Minibinder variants against a Comamonadaceae BLUF domain-containing protein

Target sequence: MQKPVRLYEVLYVSTLAPDAPLSVVASIAGASRSRNQARDLTGILIFDGMRFCQQLEGDQKELMALVERIREDSRHTSVAILHHGPIEARRFKNFSLAYAPIDDADPLDALERLDGEPAVAAFLELVESLDAHD

Starting binder sequence: MSLEYLKKTFEEAYKELMKELEEKKKEDPEEAEEFKKQVEEFKEKFDKIVKSGKPTKREIRFLAKLRAVLLFLRFFFFQ

All structures and binding changes described here were computed, not measured.

1. With Lys65Phe and Phe72Tyr swapped in, the candidate ended up a far weaker predicted binder than the starting design, which remained the template. Both positions lay in the binder's third helix. Lys65 had rested against target Gly49 and Met50 and formed a salt bridge with Asp106, while Phe72 had sat among the target's nonpolar Val25, Leu45 and Phe47. The candidate could not be placed reliably on the target, and this pair alone did not show which edit was responsible.

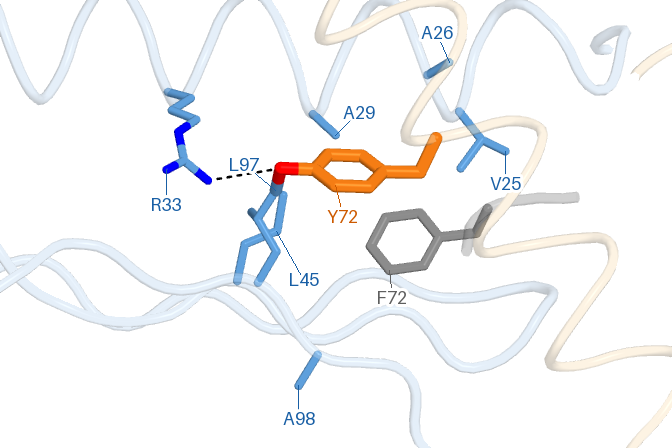
Phe72Tyr, with the old side chain in gray, the new one in orange, and target residues including Val25, Leu45 and Ala98 in blue. These views use one predicted model apiece and draw its polar contacts as dashes; a bond that most other predictions lack is treated as absent in the text.

2. Binding was modelled for Arg58Glu, and the result was near parity with the template, so the edit was not kept. Arg58, in the third helix, had only grazed target Asp104, and Glu58 found no lasting partner. Since reversing the charge mattered so little, that encounter probably contributed little.

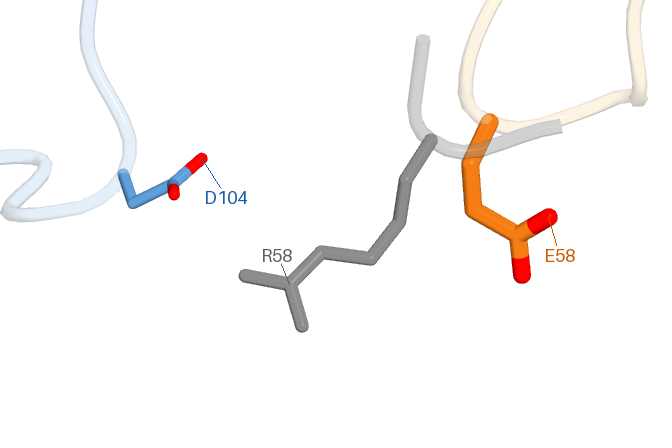
Arg58Glu shown with target Asp104.

3. The Phe72Tyr candidate was predicted to engage the target about as strongly as the template did, and was not carried forward. Tyr72 kept the contacts with target Val25 and Phe47, lost Leu45, and formed a hydrogen bond to the backbone of Ala98. That bond may have roughly repaid the cost of burying a hydroxyl among nonpolar groups. The result pointed to Lys65Phe as the likelier source of the first candidate's loss.

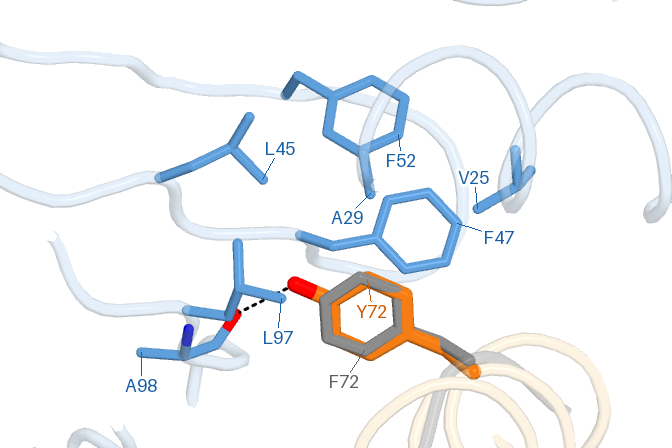
Phe72Tyr among target residues including Val25, Leu45, Phe47 and Ala98.

4. Predicted binding with Phe42Ala and Lys65Phe worsened sharply, and the template stood. Phe42, in the binder's second helix, had leaned on target Tyr99, an aromatic contact that alanine is too small to reproduce. The other edit again removed the charge that had paired with target Asp106. No dependable bound arrangement emerged, and any cost of Phe42Ala could not be separated from that of Lys65Phe.

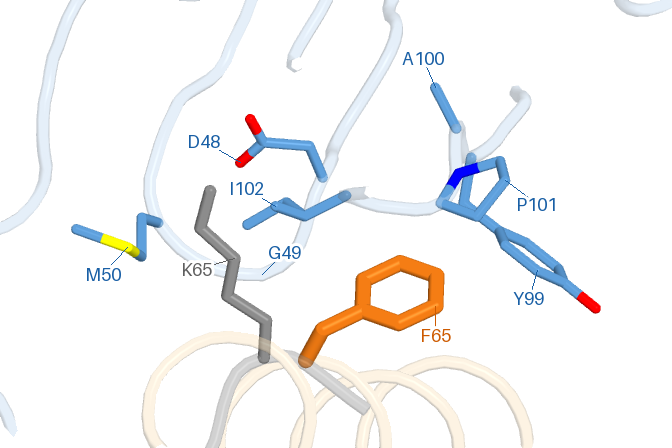
Lys65Phe with target residues including Asp48, Gly49, Met50 and Ile102.

5. Met1Arg was expected to leave affinity for the target essentially intact, and was not adopted. Met1, in the loop at the binder's amino terminus, had made no consistent contact, and Arg1 only brushed target Asp19. Opposite charges on flexible, solvent-exposed segments often gain little from meeting, which may have been the case here.

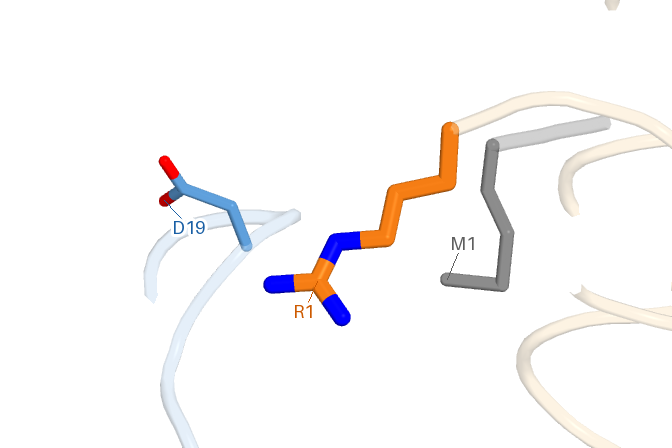
Met1Arg shown with target Asp19.

6. The computed outcome of Met1His with Gln38Trp was a loss of engagement, and both edits were dropped. Gln38, in the second helix, had lain against target Tyr99 and hydrogen-bonded to it, whereas Met1 had no regular partner. Replacing a slim amide with a bulky indole therefore seemed the more probable cause. However, neither edit was tried alone, and the candidate's position on the target was too uncertain to interpret.

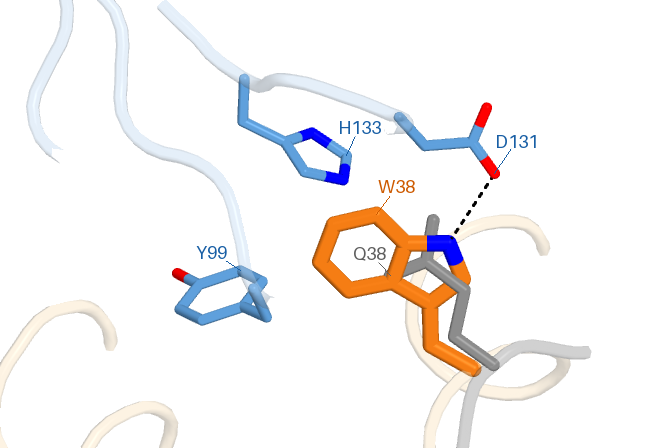
Gln38Trp with target Tyr99, Asp131 and His133.

7. Swapping in Phe72Asp and Leu73Gln gave a much weaker predicted binder, leaving the template unchanged. These third-helix neighbors had covered hydrophobic surface, Phe72 on target Val25, Leu45 and Phe47, and Leu73 on target Tyr99. No credible complex was obtained for the candidate. Aspartate and glutamine are costly to strip of water and probably suited this surface poorly, although their separate effects were unknown. Unlike the tolerated tyrosine, Asp72 also gave up the aromatic ring.

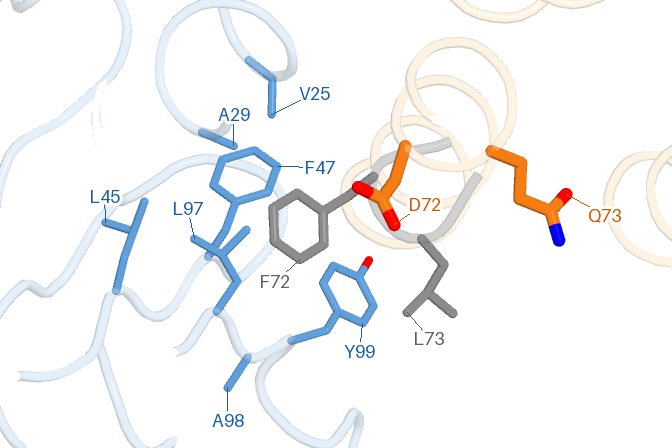
Phe72Asp and Leu73Gln with target residues including Val25, Leu45, Phe47 and Tyr99.

8. When binding was computed for Lys65Phe alone, the result was a large loss relative to the template, which was retained. Lysine had offered a flexible hydrocarbon stem to target Gly49 and Met50 and a charged tip to Asp106. Phenylalanine has neither that flexibility nor the charge, but without a reliable placement it was unclear which mattered. The single edit was enough to account for the losses in candidates 1 and 4, though it did not show that Phe42Ala was harmless.

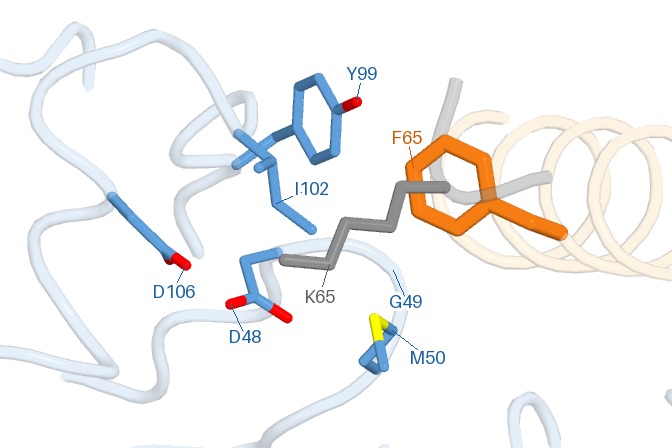
Lys65Phe with target residues including Gly49, Met50, Ile102 and Asp106.

9. The candidate carrying Val69Asn and Phe76Asp was modelled as engaging the target far less strongly than the template did, and was set aside. In the third helix, Val69 had nestled among target Phe47, Asp48, Tyr99 and Ile102, and Phe76 had met target Arg33 and Leu97. The new contacts could not be established. Both edits replaced a hydrophobic side chain with a polar one, so lost nonpolar packing at either or both positions was a plausible explanation.

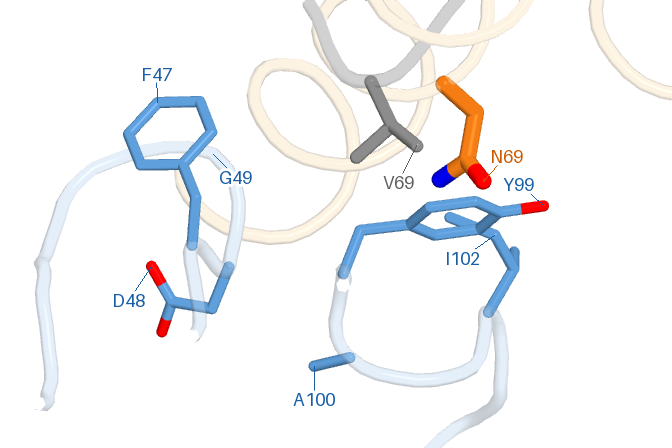
Val69Asn with target residues including Phe47, Asp48, Tyr99 and Ile102.

10. Predicted binding with Phe76Ile improved greatly, and this candidate became the template. Near the end of the third helix, Ile76 kept the contact with target Leu97, gave up Arg33 and reached His133. Farther along the interface, binder Lys65 added a contact with target Asp48. A compact, branched side chain may have fitted beside Leu97 better than the broad ring did, letting the helix settle while keeping the position hydrophobic.

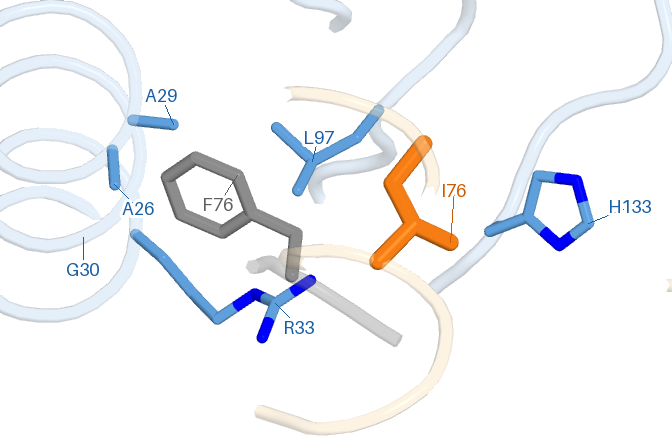
Phe76Ile with target residues including Arg33, Leu97 and His133.

11. Leu66Phe and Phe75Asp together were expected to leave affinity about where it was, and neither was kept. Both lay in the third helix. Phe66 touched target Ile102, as leucine had. Phe75 had spread over target Ala26, Ala29, Gly30 and Leu97, whereas Asp75 retained only Ala26, and binder Lys65 lost its contact with target Asp48. The contacts did not explain why this cost so little. Position 75 may have been exposed enough to keep a charge hydrated, or the edits may have offset each other.

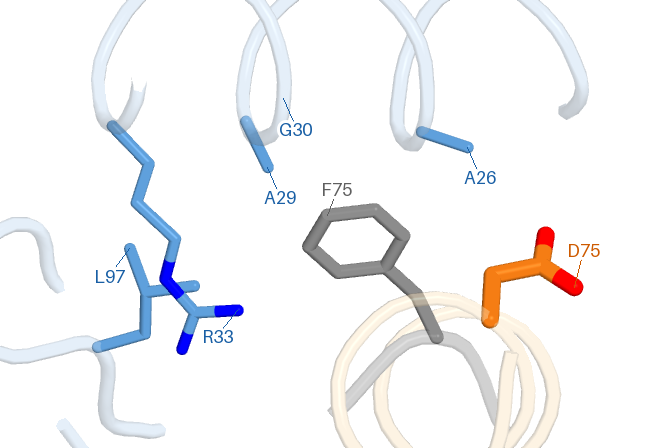
Phe75Asp with target Ala26, Ala29, Gly30, Arg33 and Leu97.

12. The predicted outcome of Lys65Phe and Phe72Tyr, now on the Ile76 template, was a large loss of engagement, and the pair was rejected. Lys65 had lain along target Asp48, Gly49 and Met50 while pairing with Asp106, and Phe72 had contacted target Val25, Leu45, Phe47 and Tyr99. The candidate had no well-defined binding position. The earlier single edits suggested that Phe65 was again the cause, and Ile76 did not make up for it.

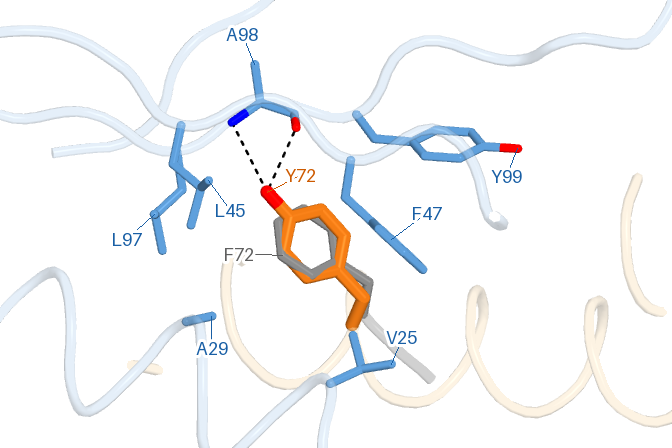
Phe72Tyr with target residues including Val25, Leu45, Phe47 and Tyr99.

13. With Phe42Ser and Lys65Leu swapped in, the binder ended up far weaker in the prediction, and the template stayed. Serine removed the ring that had met target Tyr99, and leucine removed the charge that had paired with target Asp106. No trustworthy complex showed what replaced those contacts. The loss was consistent with position 65 needing more than a nonpolar side chain, but Phe42Ser could also have been responsible.

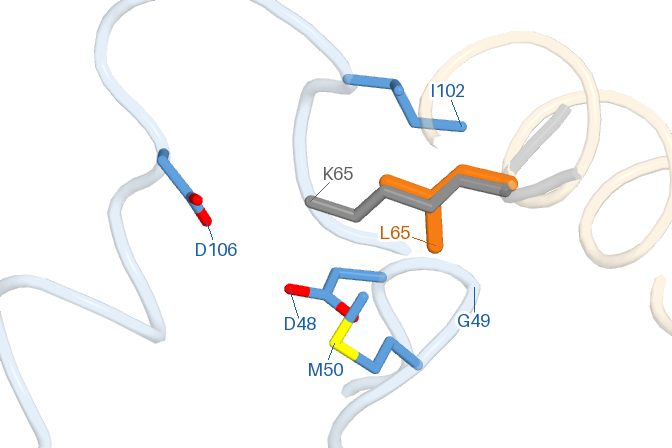
Lys65Leu, with the candidate overlaid on the earlier design's pose, beside target Asp48, Gly49, Met50, Ile102 and Asp106.

14. Binding was modelled for Arg58Gln with Leu71Ala, and the result was a large gain, so both edits joined Phe76Ile in the new template. Position 58 had no persistent target contact before or after. Position 71, also in the third helix, stayed against target Leu22 despite its smaller side chain. Meanwhile, binder Phe72 gained contacts with target Ala29, Leu97 and Ala98, and binder Lys65 lost target Asp48. Trimming Leu71 may have let the neighboring ring seat more fully, but neither edit was isolated, so the gain belonged to the pair.

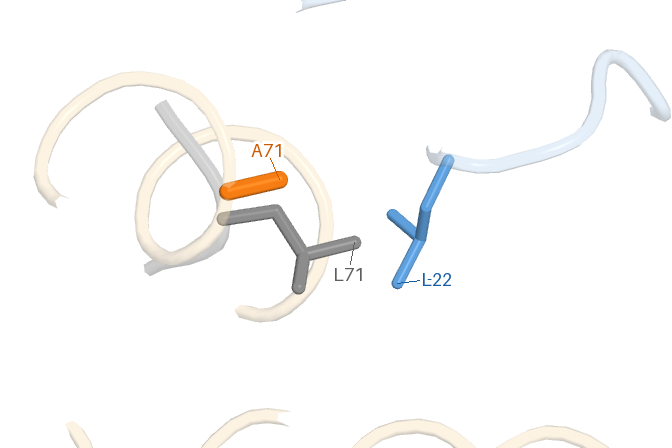
Leu71Ala shown with target Leu22.

15. The candidate with Lys65Phe and Phe72Tyr was predicted to engage the target less strongly than this new template did, and was not kept. This time a bound arrangement could be read. Phe65 touched target Gly49, Met50 and Ile102, just as Lys65 had. Tyr72 kept most of the ring's contacts, lost target Leu97, and hydrogen-bonded to the backbones of target Leu45 and Ala98. Elsewhere, binder Gln38 lost its hydrogen bond to target Tyr99, and binder Ala68 and Val69 parted from target Gly49 and Asp48, respectively. Those disruptions may have outweighed the new bonds. Lys65 showed no salt bridge in this template, so that bridge alone seemed unlikely to explain the preference for lysine.

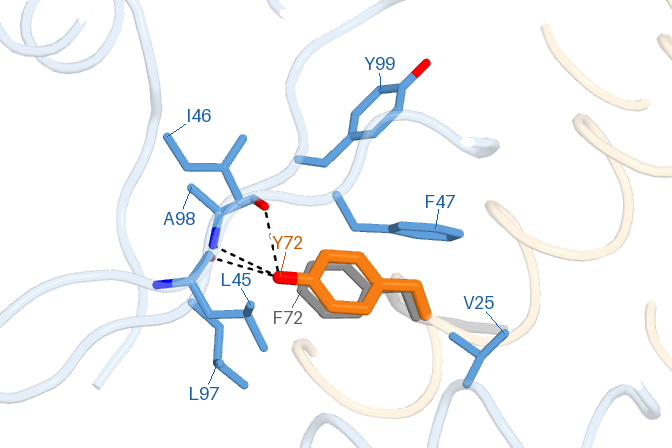
Phe72Tyr with target residues including Leu45, Phe47, Leu97 and Ala98.

16. Predicted binding with Met1Arg and Val69Leu held roughly level, and the template was unchanged. Met1 had skimmed target Pro18 and Asp19, while Arg1 made no stable contact. Leu69 kept valine's contacts with target Phe47, Asp48, Tyr99 and Ile102 and added Gly49. Binder Gln38 gained packing against target Tyr99, but binder Lys65 and Phe72 lost target Ile102 and Leu97, respectively. The site appeared to accept a slightly larger aliphatic residue through adjustments that brought no net benefit.

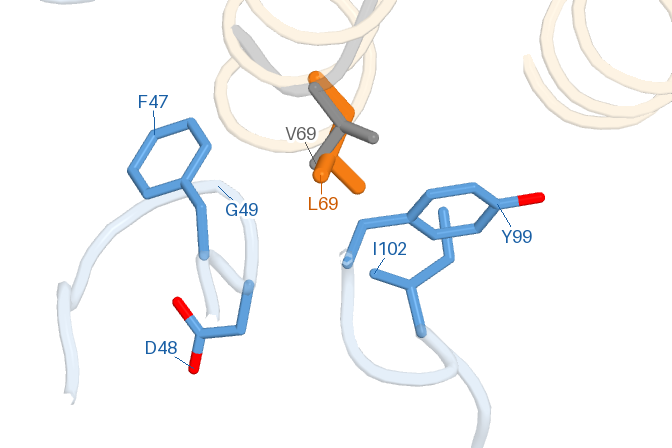
Val69Leu with target Phe47, Asp48, Gly49, Tyr99 and Ile102.

The best design overall was candidate 14, carrying Arg58Gln, Leu71Ala and Phe76Ile. It was predicted to bind far better than the starting design, and its interface was modelled with confidence.

Final binder sequence: MSLEYLKKTFEEAYKELMKELEEKKKEDPEEAEEFKKQVEEFKEKFDKIVKSGKPTKQEIRFLAKLRAVLAFLRFIFFQ

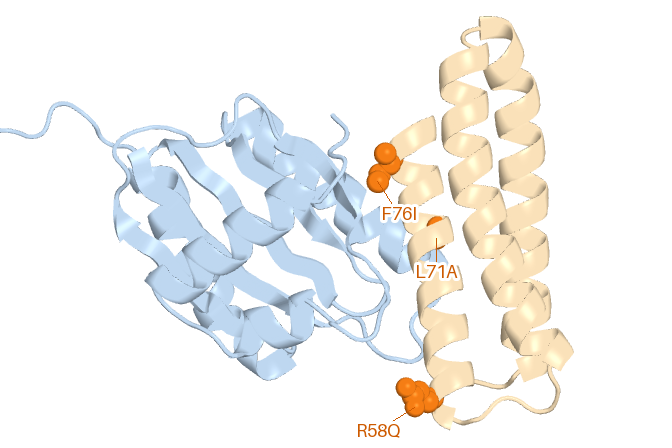
The whole final complex, with the target in pale blue, the binder in pale orange, and the side chains changed by Arg58Gln, Leu71Ala and Phe76Ile as orange spheres.

The predictions favored a largely hydrophobic third helix laid across the target's strand residues Phe47, Leu97 and Tyr99 and its helical surface from Leu22 to Arg33. At the center, binder position 69 suited valine or leucine, and position 72 suited an aromatic ring, with no advantage from tyrosine's hydroxyl. Isoleucine was strongly preferred to phenylalanine at 76, and alanine at 71 was favored together with glutamine at 58. Position 65 was best left as lysine, beside target Gly49 and Met50. Binder Gln38, Phe42 and Leu73 gathered around target Tyr99 and appeared worth preserving, although each was changed only alongside another edit.

The clearest thing to avoid was phenylalanine at binder position 65. The predictions also disfavored paired polar replacements at 69 and 76 or at 72 and 73. Changing the charge at 1 or 58 alone offered no gain, and aspartate at 75 was tolerated alongside phenylalanine at 66.